Antibody recognition of a DsrE/DsrF/TusD sulfur relay protein

The target, a DsrE/DsrF/TusD sulfur relay family protein from Succinimonas, or possibly one domain of it: MKFLVLMTMPPYGDSRLKPACDFIAAVLEKGHELSIFFLADGVWNALKTISPASDEWHPLQFFQKCSESAELFYCEAAGARRGVTPESAASFFRMSSLAELSDLSVRSDRLVVF

The starting antibody Fv: VH: EVQLEQSGAELMKPGASVKISCKATGYKLTHYYMEWIKQRPGHSLEWIGEIYPSHGQVYYNEKVKGKVTFTADASSNTAYMQLSSLTSEDSAVYYCARSRNAMDYWGQGTTLTVSS VL: DIELTQSPATLSVTPGDSVSLSCRASQSILESLHWYQQKSHESPRLLIKYASNLMSGIPSRFSGSGSGTDFTLSINSVETEDFGVYFCQQNFAFPLTFGGGTKLDIK

The site spanned helices, strands and loops of the target. It was rich in acidic residues, including Glu68, Glu71, Glu76, Glu100 and Asp103, and also took in the loop from Pro86 to Phe92 and the strand bearing Arg94. All structures and binding effects described here were predicted by computation, not measured in a laboratory. Residues are numbered sequentially along each chain, and antibody positions are introduced as heavy-chain or light-chain.

1. Light-chain Tyr50→Leu replaced a CDR-L2 ring that lay against target Ser67 and Glu68 and hydrogen-bonded to the serine. Predicted affinity fell, and the starting design remained the running best. The leucine rested on target Gln64 and Glu68, while heavy-chain Arg100 lost its salt bridge to target Glu71. A branched hydrocarbon may have suited this polar helix poorly and shifted the wider interface.

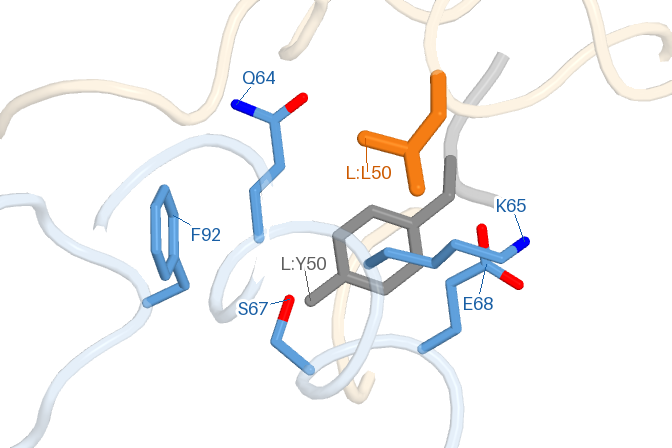
Light-chain Tyr50→Leu, with the old side chain in gray, the new one in orange, and target residues including Gln64, Ser67 and Glu68 in blue. Dashes in these pictures mark polar contacts in a single prediction; the discussion ignores those that don't recur across predictions.

2. Heavy-chain Ser54→Arg and Arg100→Lys came together. The CDR-H2 serine had no lasting contact, and the CDR-H3 arginine paired with target Glu71. The mutant scored above the starting design and became the running best. Lys100 kept that pairing, while Arg54 formed salt bridges with target Glu100 and Asp103 despite the nearby positive charge of target Arg107. The added charge pairs were a plausible cause, although neither mutation was tested alone.

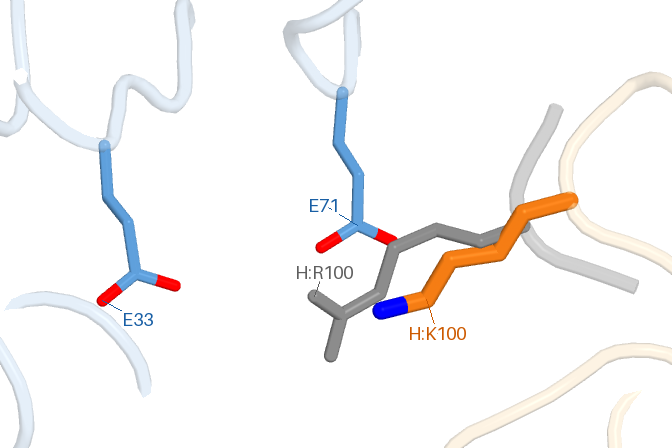
Heavy-chain Arg100→Lys with target Glu33 and Glu71.

3. Heavy-chain His55→Tyr enlarged a CDR-H2 residue that only grazed target Glu100. Predicted affinity was essentially unchanged, and the histidine stayed. The tyrosine lay against Glu100 and hydrogen-bonded to target Asp103, contacts that perhaps only repaid the cost of stripping water from those acids.

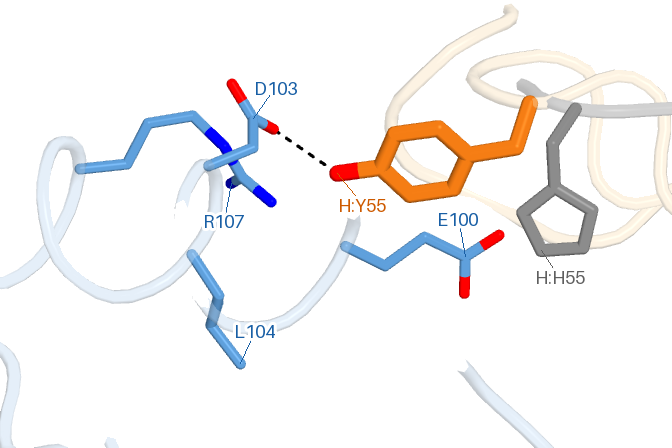
Heavy-chain His55→Tyr with target Glu100, Asp103, Leu104 and Arg107.

4. Heavy-chain Tyr33→Val and light-chain Tyr50→Gly removed two rings. The first, in CDR-H1, rested on target Arg94, and the second touched target Glu68 and hydrogen-bonded to the Ser67 backbone. The mutant scored about level with the running best and was not kept. Both replacements made only glancing contact, but heavy-chain Tyr52 moved against Arg94 and light-chain Lys49 bonded to the Glu68 backbone. These neighbours may have compensated, even though heavy-chain Tyr59 lost target Glu87 and heavy-chain Lys100 lost its salt bridge.

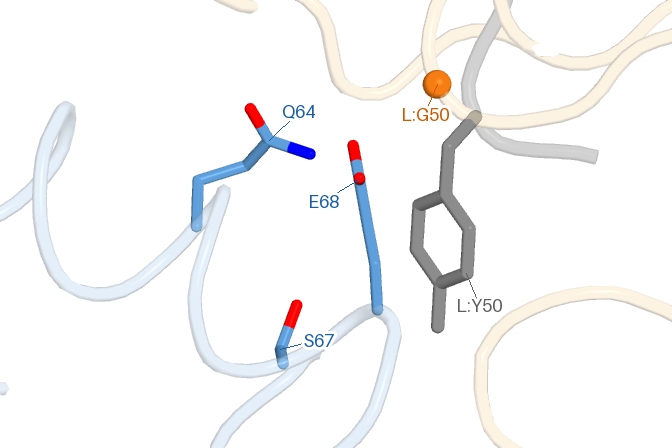
Light-chain Tyr50→Gly with target Gln64, Ser67 and Glu68.

5. Light-chain Glu31→Thr neutralized a CDR-L1 residue that bonded through its backbone to target Gln64, paired with Lys65 and sat near the like-charged Glu68. Predicted affinity held steady, so the glutamate remained. The threonine hydrogen-bonded to Gln64, and the loss of an attraction was probably offset by relief from a repulsion.

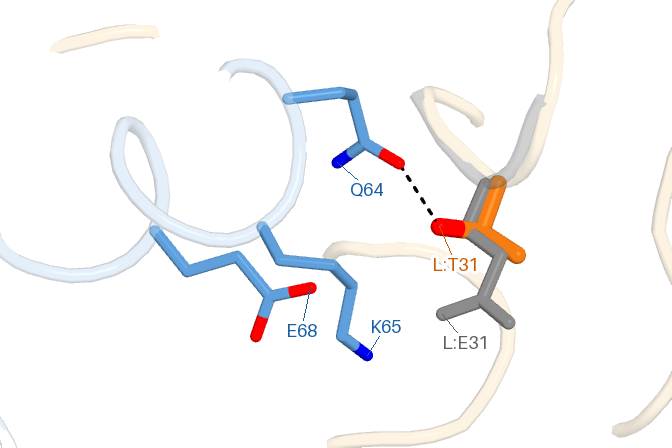
Light-chain Glu31→Thr with target Gln64, Lys65 and Glu68.

6. Heavy-chain Glu50→Gln was combined with light-chain Ala93→Thr. The CDR-H2 glutamate formed a salt bridge with target Arg94, while the CDR-L3 alanine touched target Lys48 and bonded through its backbone to Ser91. Predicted affinity decreased sharply, and both mutations were dropped. The glutamine found no stable partner, and the threonine gained a hydrogen bond to Lys48 but lost the one to Ser91. Either the unpaired Arg94 or the disturbed loop contact could have contributed.

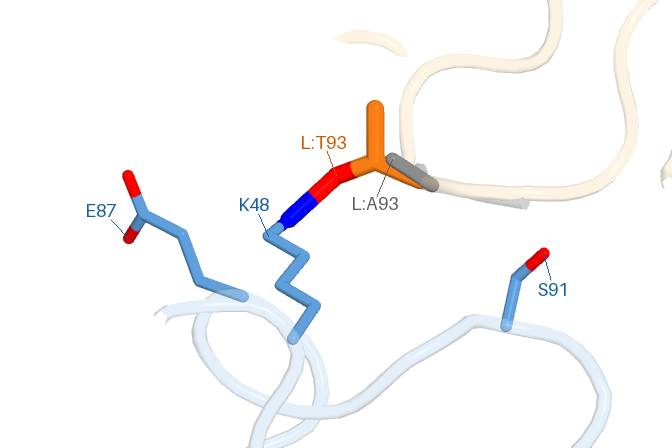
Light-chain Ala93→Thr with target Lys48, Glu87 and Ser91.

7. Heavy-chain Lys100→Pro replaced the CDR-H3 side chain that lay along target Glu71 and paired with its charge. This mutant scored far below the running best. The proline made no lasting contact, heavy-chain Asn101 left target Phe92, and light-chain hydrogen bonds to target Gln64 and Ser67 disappeared. Since mutant 4 had tolerated losing the salt bridge, proline's constraint on the loop backbone probably added to the damage.

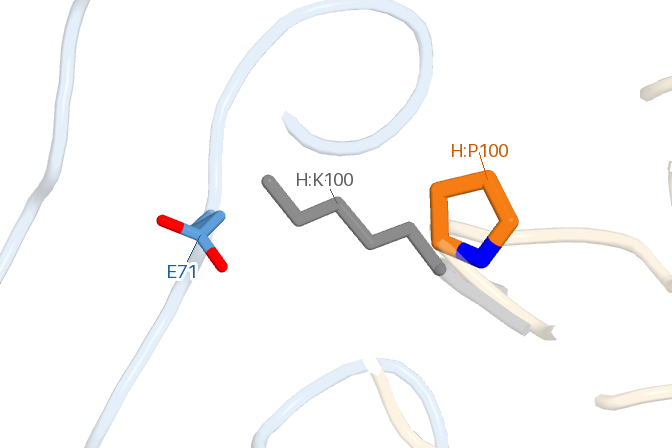
Heavy-chain Lys100→Pro with target Glu71.

8. Heavy-chain Lys100→Arg and light-chain Glu31→Asp changed the residues paired with target Glu71 and Lys65, respectively. Predicted affinity hardly moved, and neither was adopted. Both salt bridges survived, as did the closeness of the light-chain acid to target Glu68. Exact side-chain length seemed to matter little when the charges were preserved.

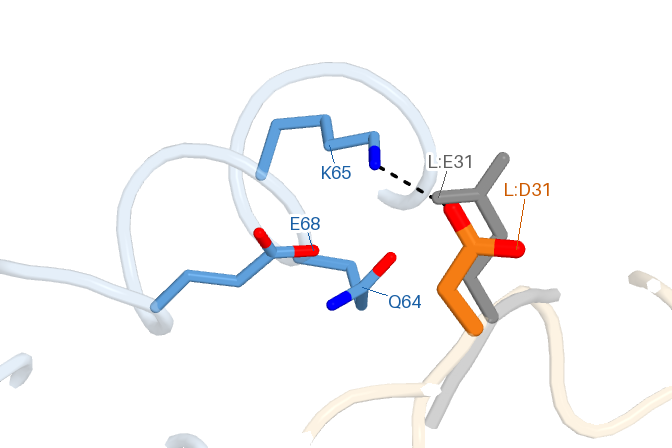
Light-chain Glu31→Asp with target Gln64, Lys65 and Glu68.

9. Heavy-chain Tyr59→Trp altered a CDR-H2 ring that rested on target Pro86 and Glu87 and hydrogen-bonded to the latter. Predicted affinity decreased, so the tyrosine stayed. Tryptophan retained only the Pro86 contact. The bulkier indole apparently could not present a donor to Glu87 as the phenol had.

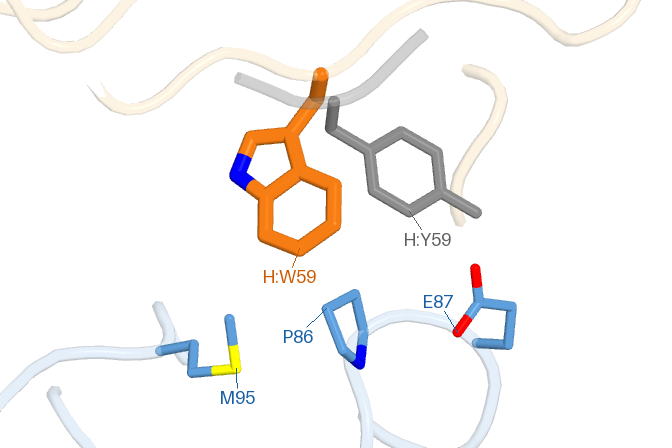
Heavy-chain Tyr59→Trp with target Pro86, Glu87 and Met95.

10. Heavy-chain Tyr59→Arg and light-chain Tyr50→Arg put positive charges where rings had met target Pro86 and Glu87, and target Ser67 and Glu68, respectively. The pair scored below the running best. Heavy-chain Arg59 touched only Pro86. Light-chain Arg50 formed a salt bridge with Glu68 but also approached target Lys65, and heavy-chain Lys100 lost its bridge to target Glu71. Repulsion and lost contacts may together have outweighed the new charge pair.

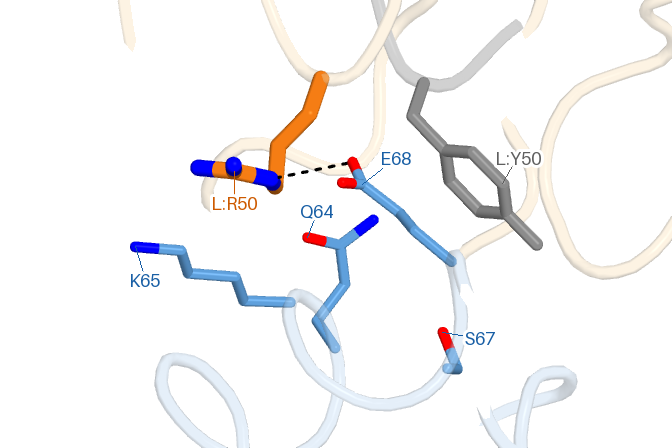
Light-chain Tyr50→Arg with target Gln64, Lys65, Ser67 and Glu68.

11. Heavy-chain Lys100→Arg, opposite target Glu71, was joined by light-chain Asn91→His, at a CDR-L3 position hydrogen-bonded to target Ser91. Predicted affinity fell, leaving the running best in place. The histidine kept those bonds and pressed against Ser91, whereas the arginine touched Glu71 without a salt bridge and heavy-chain Asn101 left target Phe92. Arginine had been tolerated in mutant 8, so crowding by the histidine was a possible, though unisolated, cause.

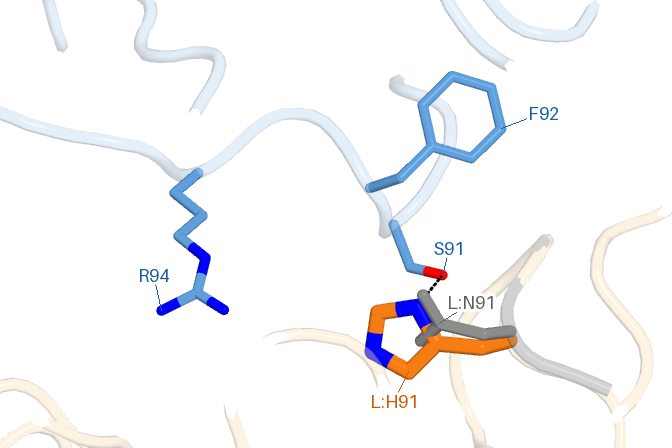
Light-chain Asn91→His with target Ser91, Phe92 and Arg94.

12. Heavy-chain Tyr52→Leu changed a CDR-H2 residue that brushed target Glu100, and light-chain Tyr50→Asn changed the partner of target Ser67 and Glu68. Predicted affinity stayed about the same, and both tyrosines were retained. The leucine had no persistent contact, and the asparagine touched Glu68 without bonding to Ser67. Neither ring appeared indispensable.

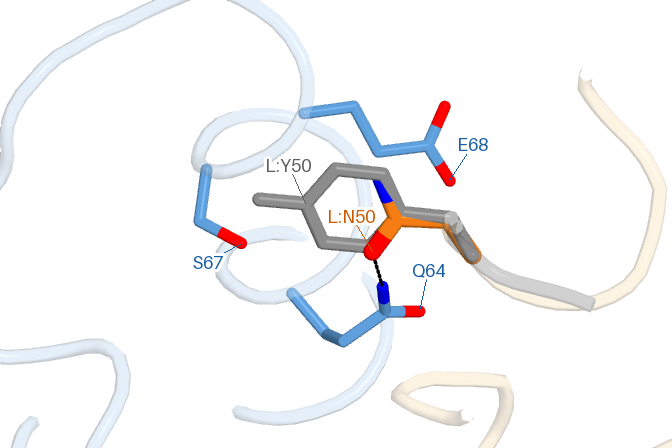
Light-chain Tyr50→Asn with target Gln64, Ser67 and Glu68.

13. Heavy-chain Tyr33→Asn and Asn101→Thr altered two neighbours of target Arg94. The tyrosine lay against it, while the CDR-H3 asparagine hydrogen-bonded to it and touched target Phe92. Predicted affinity fell steeply, and the mutant was discarded. The new side chains scarcely reached the target, heavy-chain Glu50 lost its salt bridge to Arg94, and heavy-chain Tyr59 lost target Glu87. Together the mutations probably dismantled the pocket around the arginine.

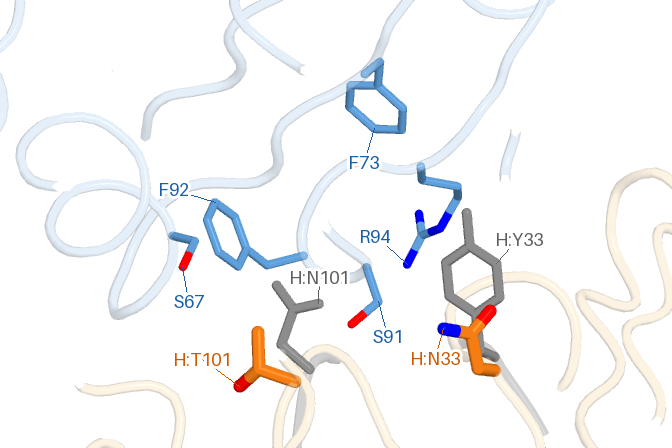
Heavy-chain Tyr33→Asn and Asn101→Thr with target Ser67, Phe92 and Arg94.

14. Heavy-chain Gln57→Arg lengthened a CDR-H2 residue that hydrogen-bonded to the backbone of target Met95. Predicted affinity rose, making this mutant the running best. The arginine kept that bond, lay along target Met95 and Ser96, and formed salt bridges with Glu76 and Glu100. Its reach and charge probably let it engage the acidic patch while still doing the glutamine's job.

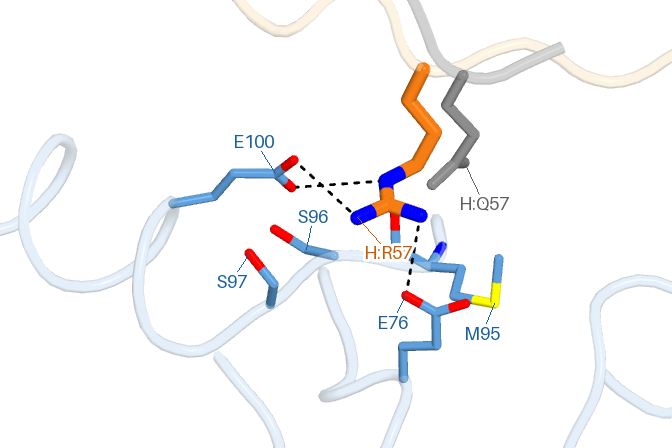
Heavy-chain Gln57→Arg with target Glu76, Met95, Ser96 and Glu100.

15. Heavy-chain Glu50→Gln, this time alone, neutralized the salt-bridge partner of target Arg94. The mutant scored below the running best and was set aside. The glutamine again made no stable contact, and no other acid took over. Because the two side chains are nearly the same size, the likely cost was leaving Arg94 without a countercharge.

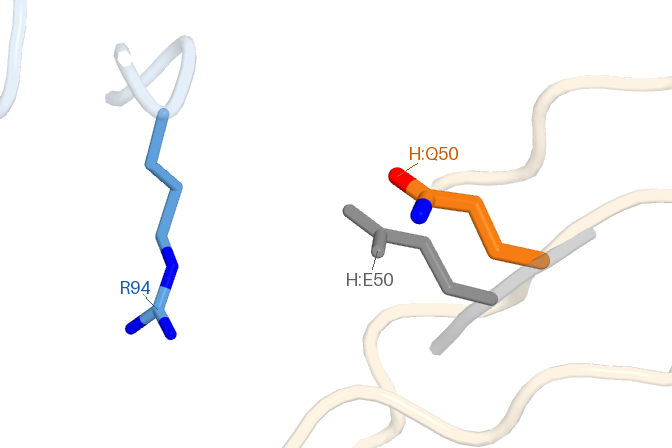
Heavy-chain Glu50→Gln with target Arg94.

16. Heavy-chain Tyr59→Ala removed the ring on target Pro86 and Glu87, and light-chain Tyr50→Thr replaced the one on target Ser67 and Glu68. A large decrease in predicted affinity ruled out the pair. The threonine hydrogen-bonded to Glu68, but the alanine fell short of the target. Heavy-chain Arg57 also lost its bridge to target Glu76, and the light-chain Asn91 side chain lost its bond to target Ser91. Uncovering Pro86 and Glu87 plausibly contributed, although the two effects could not be separated.

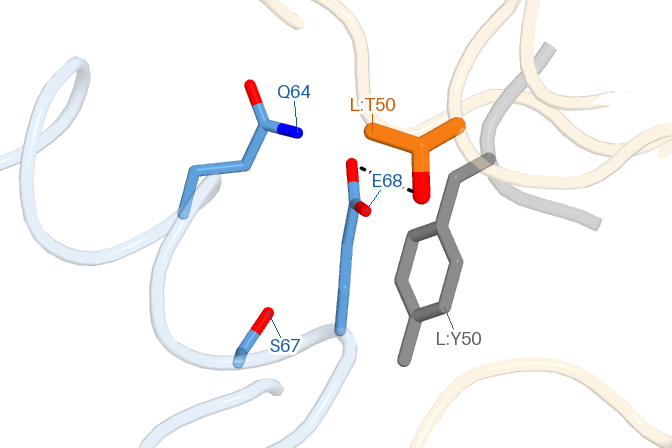
Light-chain Tyr50→Thr with target Gln64, Ser67 and Glu68.

17. Heavy-chain Glu50→Tyr replaced the acid paired with target Arg94, and light-chain Asn53→Lys replaced a CDR-L2 amide hydrogen-bonded to target Glu68. Predicted affinity increased, and both mutations entered the running best. The tyrosine lay against Arg94, heavy-chain Glu35 took over the salt bridge, and the lysine paired with Glu68. Arg94 thus gained an aromatic neighbour while keeping a countercharge, though either mutation could have supplied the benefit.

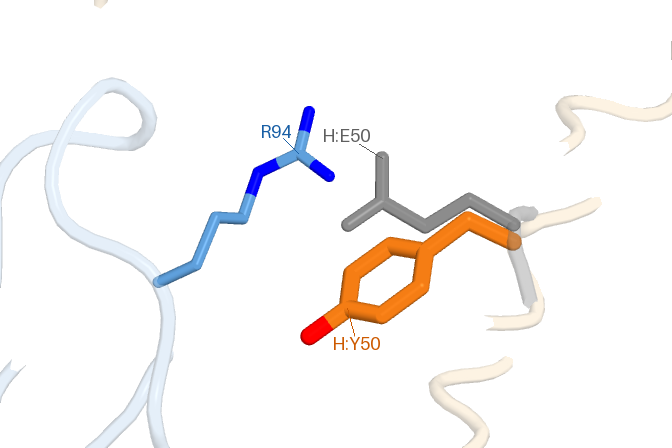
Heavy-chain Glu50→Tyr with target Arg94.

Mutant 17 was the best design overall, with a confidently modelled interface and a predicted affinity far above that of the start. It carried heavy-chain Glu50→Tyr, Ser54→Arg, Gln57→Arg and Arg100→Lys, together with light-chain Asn53→Lys.

The final sequence: VH: EVQLEQSGAELMKPGASVKISCKATGYKLTHYYMEWIKQRPGHSLEWIGYIYPRHGRVYYNEKVKGKVTFTADASSNTAYMQLSSLTSEDSAVYYCARSKNAMDYWGQGTTLTVSS VL: DIELTQSPATLSVTPGDSVSLSCRASQSILESLHWYQQKSHESPRLLIKYASKLMSGIPSRFSGSGSGTDFTLSINSVETEDFGVYFCQQNFAFPLTFGGGTKLDIK

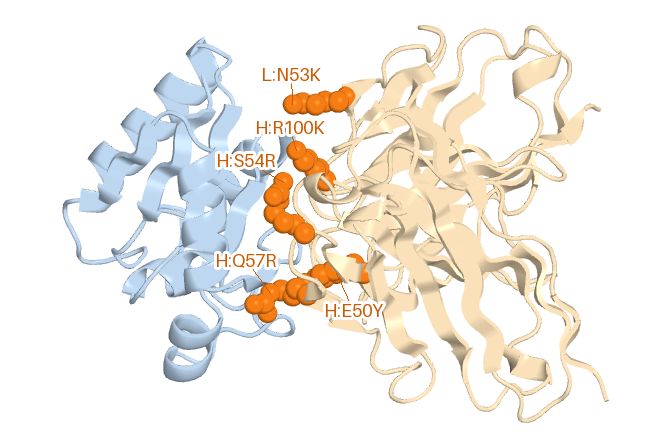
The final complex, with the target in pale blue, the antibody in pale orange, and side chains that differ from the start as orange spheres.

The predictions favored long, positive side chains facing the target's acids. The clearest case was heavy-chain Arg57, against target Glu76 and Glu100. Heavy-chain Arg54, against target Asp103, and light-chain Lys53, against target Glu68, each arrived in a favorable pair of mutations. Either lysine or arginine served at heavy-chain position 100, opposite target Glu71. Target Arg94 was best accommodated by an acid and aromatic rings, finally heavy-chain Glu35, Tyr33 and Tyr50.

On the target's Pro86 to Phe92 loop, the predictions favored tyrosine at heavy-chain position 59 and the original light-chain residues 91 to 94, which combined aromatic packing with hydrogen bonds to target Ser91. They disfavored leaving target Arg94 without an acidic partner, placing proline at heavy-chain position 100, replacing heavy-chain Tyr59, and setting leucine against the polar helix at light-chain position 50.